# Editing a nanobody against a DUF6876 protein

The site on the DUF6876 domain-containing protein from Methylotenera sp. poses a problem of mixed chemistry. Aromatic and aliphatic side chains lie among threonines, a serine and acidic residues, spread over strands, loops and helix. A binder has to cover the nonpolar surface while offering hydrogen bonds to any polar groups it takes out of water.

Target sequence: MTLQEDLKQFTGTEHWHPFWLGTMHYTDGVKHFANTAGAYWFLDIVGTEVAELQADNPFISVELTVKDMKANIKATDGNGNTLWTRYIEFTDCPDGVYSFYLIDKVFLLTSEY

Starting binder, a 125-residue nanobody (VHH): QVQLVETGGGLVQTGGSLRLSCKASGRTSGIAWYGWFRQAPGKERDFVAKIDAFLGKTTYADSVKGRFTISRDNASNMVYLLMNNLKPEDTAVYYCAATRLPFRHLYEPKDFAYWGQGTQVTVSS

A model of the two together, with the target as the first chain:
Amino acid sequence: MTLQEDLKQFTGTEHWHPFWLGTMHYTDGVKHFANTAGAYWFLDIVGTEVAELQADNPFISVELTVKDMKANIKATDGNGNTLWTRYIEFTDCPDGVYSFYLIDKVFLLTSEY
Amino acid sequence: QVQLVETGGGLVQTGGSLRLSCKASGRTSGIAWYGWFRQAPGKERDFVAKIDAFLGKTTYADSVKGRFTISRDNASNMVYLLMNNLKPEDTAVYYCAATRLPFRHLYEPKDFAYWGQGTQVTVSS
């Protein structure tokens, strides 16, 4: 079972985990992703760079694409418009396309919405 | 901060149709779900239907599935409940509700922070 398929089993959350800067909360599913993929760096980027976009964008879709130990992060609004992007030169995160929402300062897996 | 106002209730015969409307105003930009609940005399408020504000996903209570349709007009901030093939057991006060909670499994009144005043629907035999 791929990490992407494993994440689909998260359809809600029991706990709302505060991000250390207080800019957002994240779900059990997001915490599982960060732990399993060694990707707390990704949460740090979202909580510092993407969370500030929420004031003007009530719905943000965040996509992390990982290939060959490199990654691209893309934030879009609900209309497909690109709000923000970032390239990551190195990561141990497994290859795949991982999809998240940031809604009302809650960072969650698309399967949890 | 969010005001919800229902209209469209009334008296209708069994088998008839009604369309309820809910106008949302105020600070609506962060609302994730709009929903309809109903409360029959002496009963608790029960979930009827909900629609998410961003993707348009809909969910229905089993008792109304196939008969009721929830929809939303993003431009006007209107939420609608089209009720077809009405039955006496659909008689209730219908409430528009909204929540900022961005999760799929929200079916209880406590999950919704904002409520309208309600509109009466009476289905006669």

Structures and outcomes here are computed rather than measured, with each effect taken from a comparison of how predicted interfaces score. Each mutant is made from the best design so far, the incumbent, and judged against it. Numbering is sequential along each chain and follows no antibody scheme. Residues belong to the binder unless marked as the target's.

## P102L

P102L, in CDR3, scores below the starting design, which remains the incumbent. Pro102 rests against target Ile103, Val106 and Tyr113, whereas the leucine mutant cannot be placed with confidence. Leucine is also nonpolar, so proline's compact ring or its restraint on the backbone may be what suits this patch.

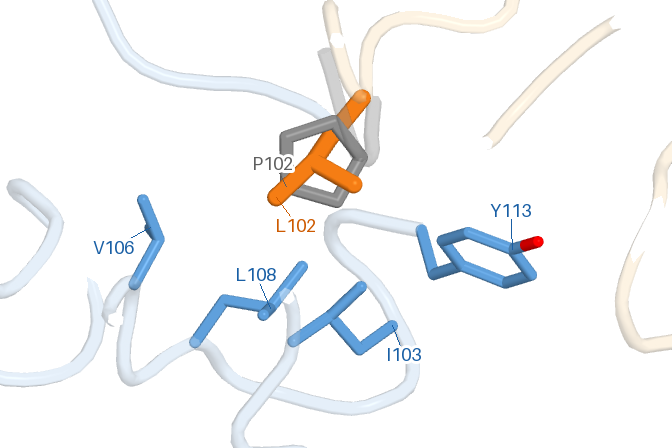
P102L, with the old side chain in gray, the new one in orange, and target Ile103, Val106, Leu108 and Tyr113 in blue. Here and below, any dashes link polar atoms that lie close in one sampled model; only those that persist from model to model count as bonds in the text.

## L55I

The CDR2 edit L55I is predicted to be beneficial, and this mutant becomes the incumbent. Leu55 lies against target Phe59, Tyr101 and Tyr113; isoleucine keeps the contacts with target Phe59 and Tyr113 only. The contacts alone do not explain the gain. Branching closer to the backbone may fit these aromatic rings better or steady the loop.

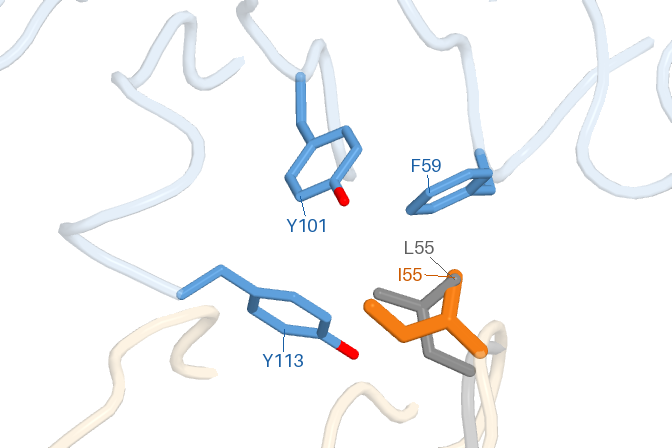
L55I beside target Phe59, Tyr101 and Tyr113.

## L106A

With L106A in CDR3, the modelled interaction gets much weaker, and the edit is dropped. Leu106 has no consistent contact with the target, yet trimming it leaves no reliable pose. One possibility is that it supports CDR3 from within the nanobody, holding neighbouring residues in position.

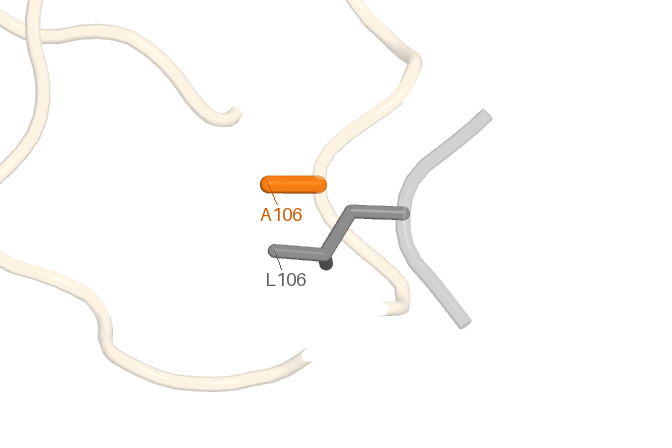
L106A, with no target residue near enough to be drawn.

## S29N and D52W

Together, S29N in CDR1 and D52W in CDR2 score far below the incumbent and are discarded. Ser29 only grazes target Pro58, while Asp52 sits against target Tyr113 and hydrogen-bonds to it. The mutant's placement is uncertain. A bulky indole could crowd that tyrosine, although the effects of the two edits cannot be separated.

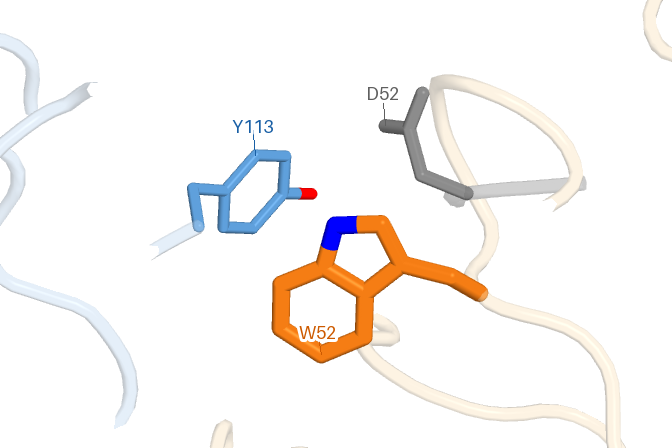
D52W next to target Tyr113.

## F103K

F103K is predicted to be strongly deleterious, so the phenylalanine stays. From CDR3, its ring covers target Thr13, Trp16, Thr27 and Leu108; with lysine, no dependable complex emerges. This largely nonpolar patch probably favors a broad ring and offers little compensation for burying a charge.

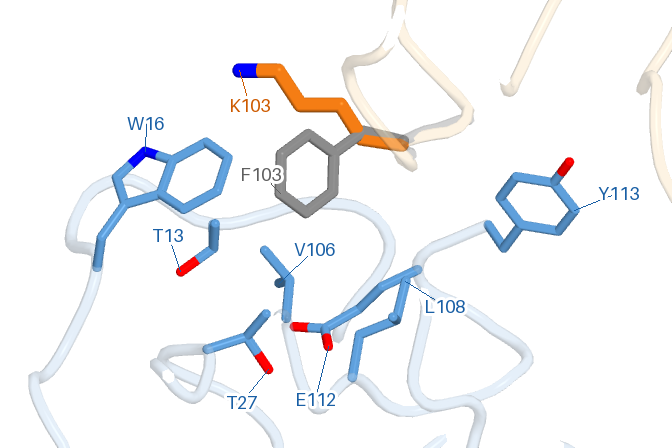
F103K laid onto the incumbent's pose, among target residues including Thr13, Trp16, Thr27 and Leu108.

## F54P and R104N

Pairing F54P in CDR2 with R104N in CDR3 makes the modelled interaction far weaker, and neither is kept. Phe54 contacts target Pro58 and Phe59, while Arg104 lies along target Tyr113 and shares a backbone-to-backbone hydrogen bond with target Glu112. The mutant has no trustworthy pose. Proline removes an aromatic surface and constrains the loop, and asparagine lacks arginine's reach, so either could be responsible.

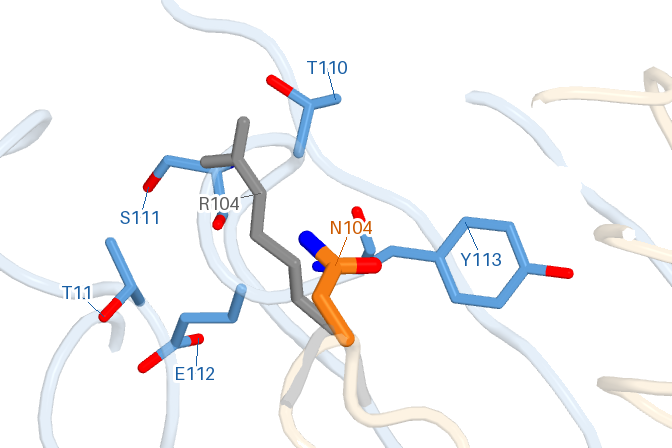
R104N overlaid on the incumbent's pose, with target Thr11, Thr110, Ser111, Glu112 and Tyr113.

## D52S and H105Y

The mutant carrying D52S in CDR2 and H105Y in CDR3 scores above the incumbent and replaces it. Ser52 preserves aspartate's hydrogen bond and packing with target Tyr113. Tyr105 still touches target Thr11 but lacks the hydrogen bond that histidine makes there.

Elsewhere, Ser29 settles against target Pro58, and Ala32 and Phe54 gain packing against target Tyr113 while Arg104 loses it. A smaller, uncharged residue at 52 may let CDR1 and CDR2 close around the tyrosine, but the gain belongs to the pair.

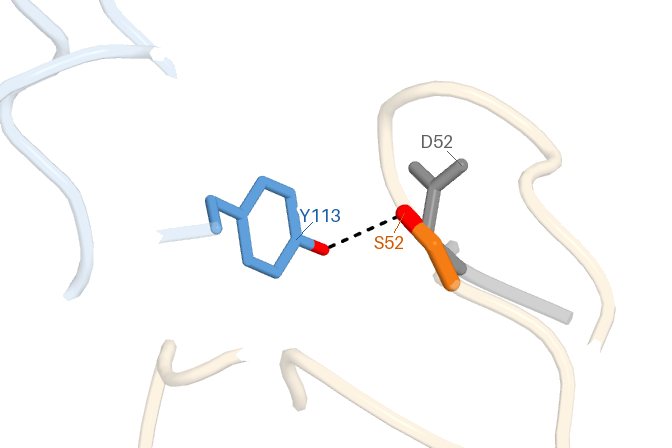
D52S beside target Tyr113.

## F54Y and I55D

The adjacent CDR2 edits F54Y and I55D are predicted to be very harmful, and the incumbent stands. Phe54 now meets target Pro58, Phe59, Ile103 and Tyr113, with Ile55 sharing the aromatic partners. The mutant cannot be confidently positioned. Putting a hydroxyl and a carboxylate into this hydrophobic cluster probably carries a desolvation cost, though neither edit is tested alone.

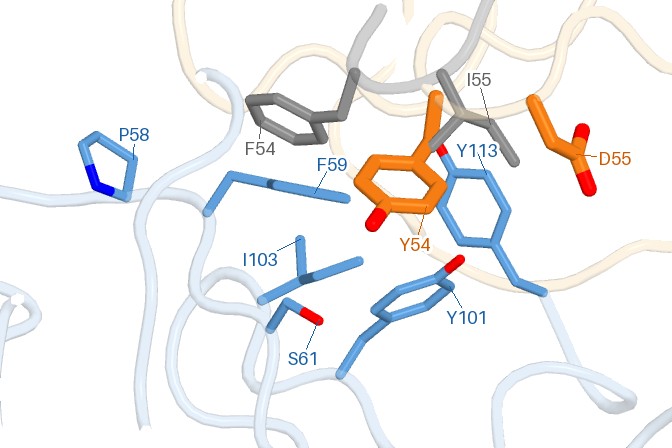
F54Y and I55D with target Pro58, Phe59, Ser61, Tyr101, Ile103 and Tyr113.

## F54T and P102K

F54T with P102K scores far below the incumbent and is set aside. Phe54 in CDR2 and Pro102 in CDR3 both touch target Ile103 and Tyr113, and the proline also reaches target Val106 and Leu108. No convincing pose survives the edits. Threonine covers less surface and lysine brings charge to aliphatic side chains, so both are plausible causes.

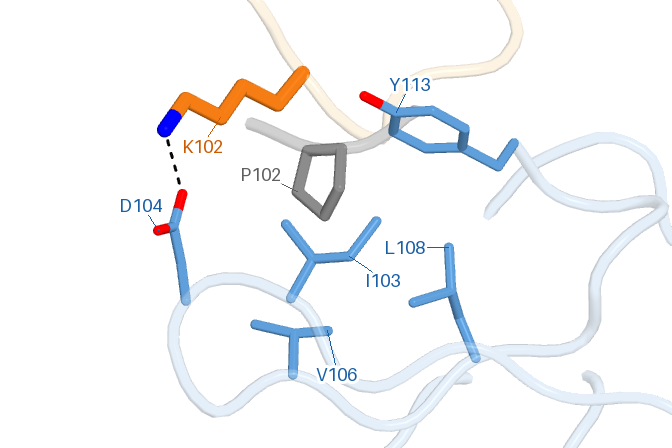
P102K near target Ile103, Asp104, Val106, Leu108 and Tyr113.

## S52Y

On its own, S52Y is predicted to be highly deleterious, and serine is retained. The small CDR2 residue touches and hydrogen-bonds to target Tyr113, whereas the tyrosine mutant has no well-defined placement. Tyrosine also offers a hydroxyl, so size is the likelier problem, consistent with the earlier mutant containing Trp52.

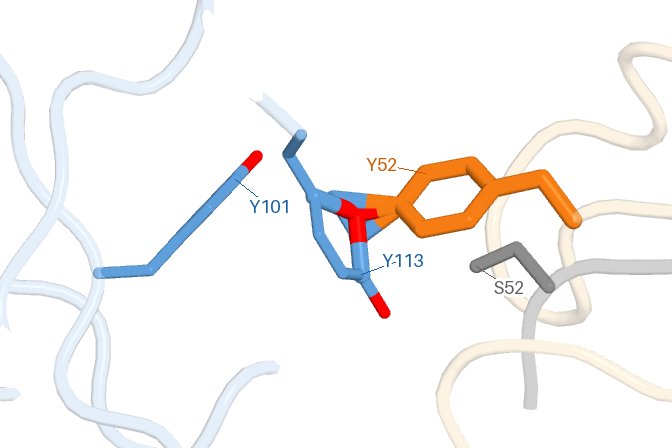
S52Y with target Tyr101 and Tyr113.

## F54W and K57R

Combined, the CDR2 edits F54W and K57R are predicted to be neutral, leaving the incumbent in place. Trp54 keeps contact with target Pro58, Phe59 and Tyr113 but loses target Ile103. Where Lys57 only brushes target Tyr113, Arg57 hydrogen-bonds to its backbone. Arg104 also gains packing against that tyrosine and a hydrogen bond to its backbone. A larger aromatic seems tolerated at 54, though a loss there could be masking a gain at 57.

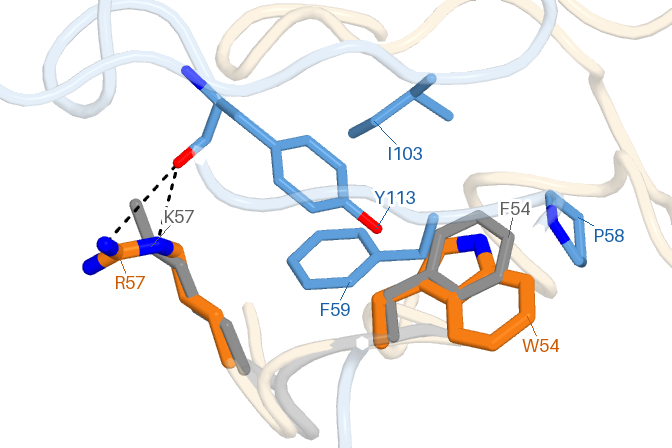
F54W and K57R alongside target Pro58, Phe59, Ile103 and Tyr113.

## A32I and R104P

The modelled interaction gets much weaker with A32I in CDR1 and R104P in CDR3, so both are dropped. Ala32 nestles against target Tyr113 and makes a backbone hydrogen bond to it, while Arg104 bonds to the backbones of target Ser111 and Glu112. The mutant's pose is unresolved. Proline has no amide hydrogen to donate and may disrupt the backbone pairing; isoleucine may equally crowd the tyrosine.

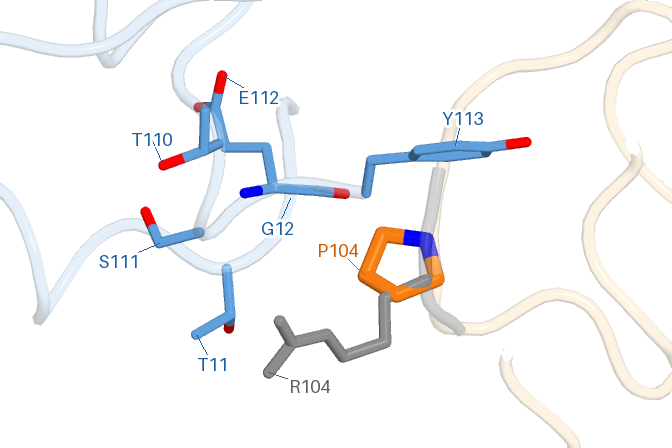
R104P superimposed on the incumbent's pose, near target residues including Ser111, Glu112 and Tyr113.

## K57R and Y105H

K57R in CDR2 with Y105H in CDR3 is predicted to be helpful, giving a new incumbent. Arg57 turns lysine's glancing contact with target Tyr113 into packing and a hydrogen bond to the tyrosine's backbone. His105, the starting residue, recovers its hydrogen bond to target Thr11, and Arg104 again leans on target Tyr113.

Guanidinium is a good donor for backbone oxygens, and imidazole can pair with a threonine, so both edits may contribute. The return of histidine also suggests, without proving, that serine drives the earlier gain from D52S and H105Y.

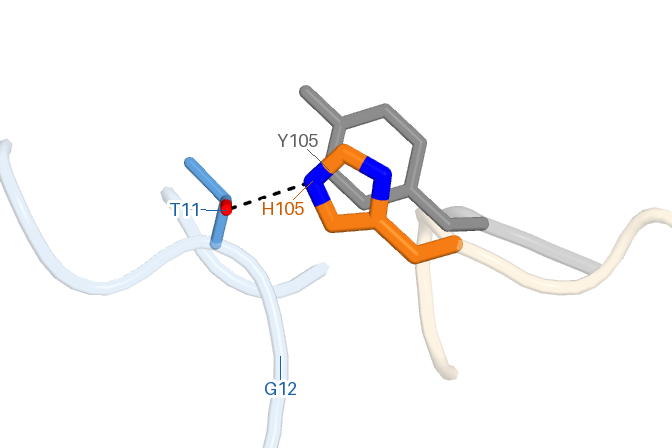
Y105H beside target Thr11 and Gly12.

## S29G and A53D

A mutant with S29G in CDR1 and A53D in CDR2 scores below the incumbent and is not carried forward. Ser29 rests on target Pro58, which glycine hardly reaches. Asp53 keeps alanine's backbone hydrogen bond to target Tyr113. The cost could come from lost packing, a looser CDR1 or the added charge.

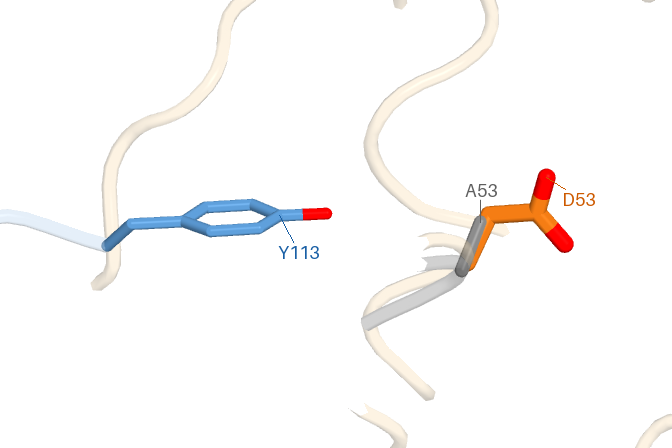
A53D next to target Tyr113.

## S52N and L101Y

S52N in CDR2 plus L101Y in CDR3 is predicted to be severely harmful, and the incumbent is unchanged. Ser52 now contacts target Tyr113 through packing alone, and Leu101 lies against target Trp16. The mutant yields no credible arrangement of the chains. Both edits add bulk, which would fit limited room at 52, but the change at 101 could matter as much.

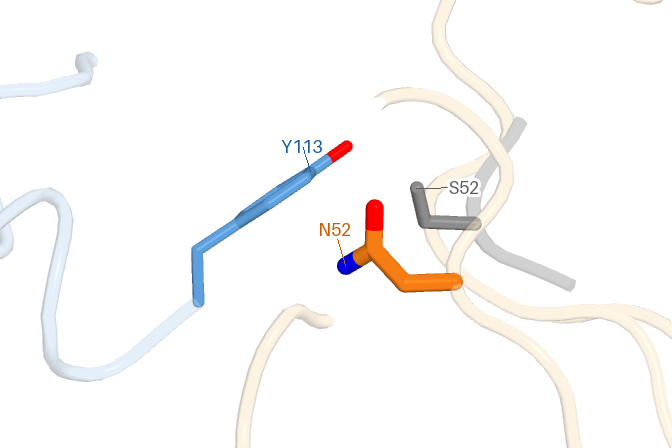
S52N with target Tyr113.

## P102I

P102I makes the modelled interaction far weaker, so proline remains in CDR3. Isoleucine keeps contact with target Ile103 and Val106 but trades target Tyr113 for target Leu108. Other contacts also go: Phe54 with target Pro58, Leu101 with target Trp16, and Phe103 with target Val106. Taken with P102L, these scattered losses suggest that proline sets a loop shape that other hydrophobic residues do not reproduce.

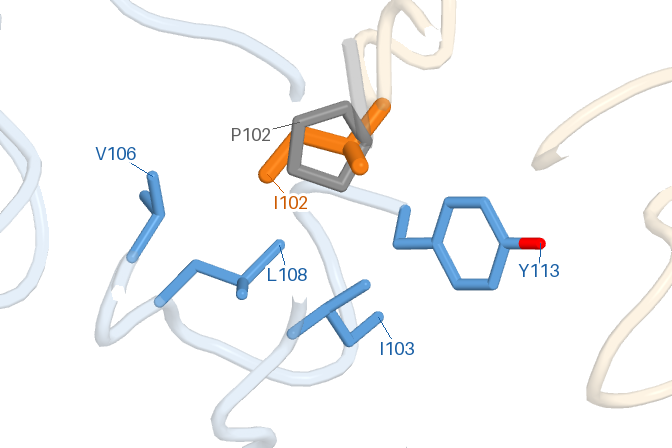
P102I among target Ile103, Val106, Leu108 and Tyr113.

## R100T

The CDR3 edit R100T is predicted to be harmless, scoring about level with the incumbent, and is not adopted. Arginine and threonine both merely skim target Asp104, so the opposite charges of Arg100 and that aspartate appear to contribute little. Phe103 picks up contacts with target Thr27 and Leu108 without a net benefit.

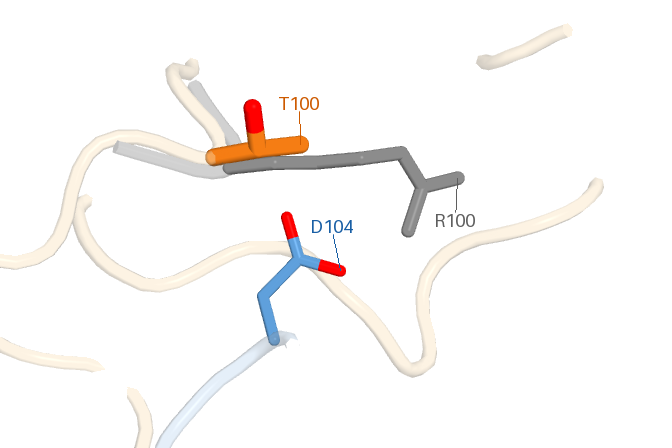
R100T near target Asp104.

## The resulting design

The best design is the incumbent established by K57R and Y105H. It differs from the start by D52S, L55I and K57R, all in CDR2. It scores far above the starting nanobody, and its interface is predicted with moderate confidence.

Final sequence: QVQLVETGGGLVQTGGSLRLSCKASGRTSGIAWYGWFRQAPGKERDFVAKISAFIGRTTYADSVKGRFTISRDNASNMVYLLMNNLKPEDTAVYYCAATRLPFRHLYEPKDFAYWGQGTQVTVSS

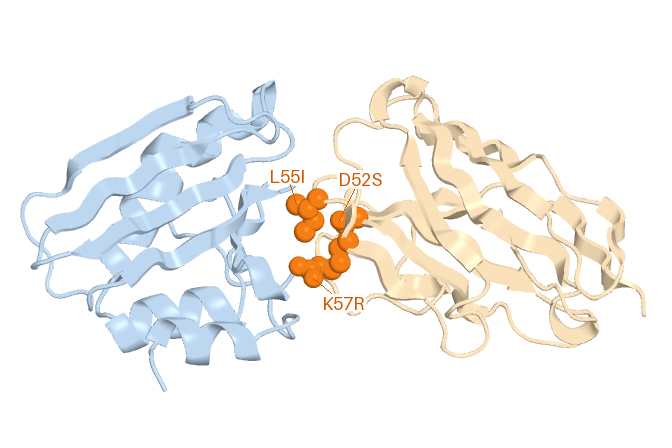
The whole final complex, with the target in pale blue, the binder in pale orange and the side chains that differ from the start as orange spheres.

## What this target wants from a binder

The predictions favor surrounding target Tyr113 with all three CDRs. Ala32, Trp33, Ser52, Phe54, Ile55, Arg57, Pro102 and Arg104 pack around it, and the binder's backbone supplies hydrogen bonds at 32, 53 and 54. In CDR2, the favored combination is a small residue at 52, an aromatic at 54 facing target Pro58 and Phe59, isoleucine at 55, and arginine at 57 reaching the target's backbone. Of the retained edits, only L55I shows its predicted benefit in isolation.

In CDR3, the predictions favor proline at 102 against target Ile103 and Val106, and phenylalanine at 103 beside Leu101 on target Trp16. The best design also keeps Arg104 along the backbone of target Ser111 and Glu112, and His105 hydrogen-bonded to target Thr11. Leu106 is worth keeping despite its lack of steady contact, while position 100 tolerates threonine.

The predictions argue against replacing Pro102 with an aliphatic chain, placing lysine at 103 or trimming Leu106. They also disfavor bulk at 52 and, on the less certain evidence of paired edits, charge at 53, 55 or 102, loss of the aromatic ring at 54, and asparagine or proline at 104.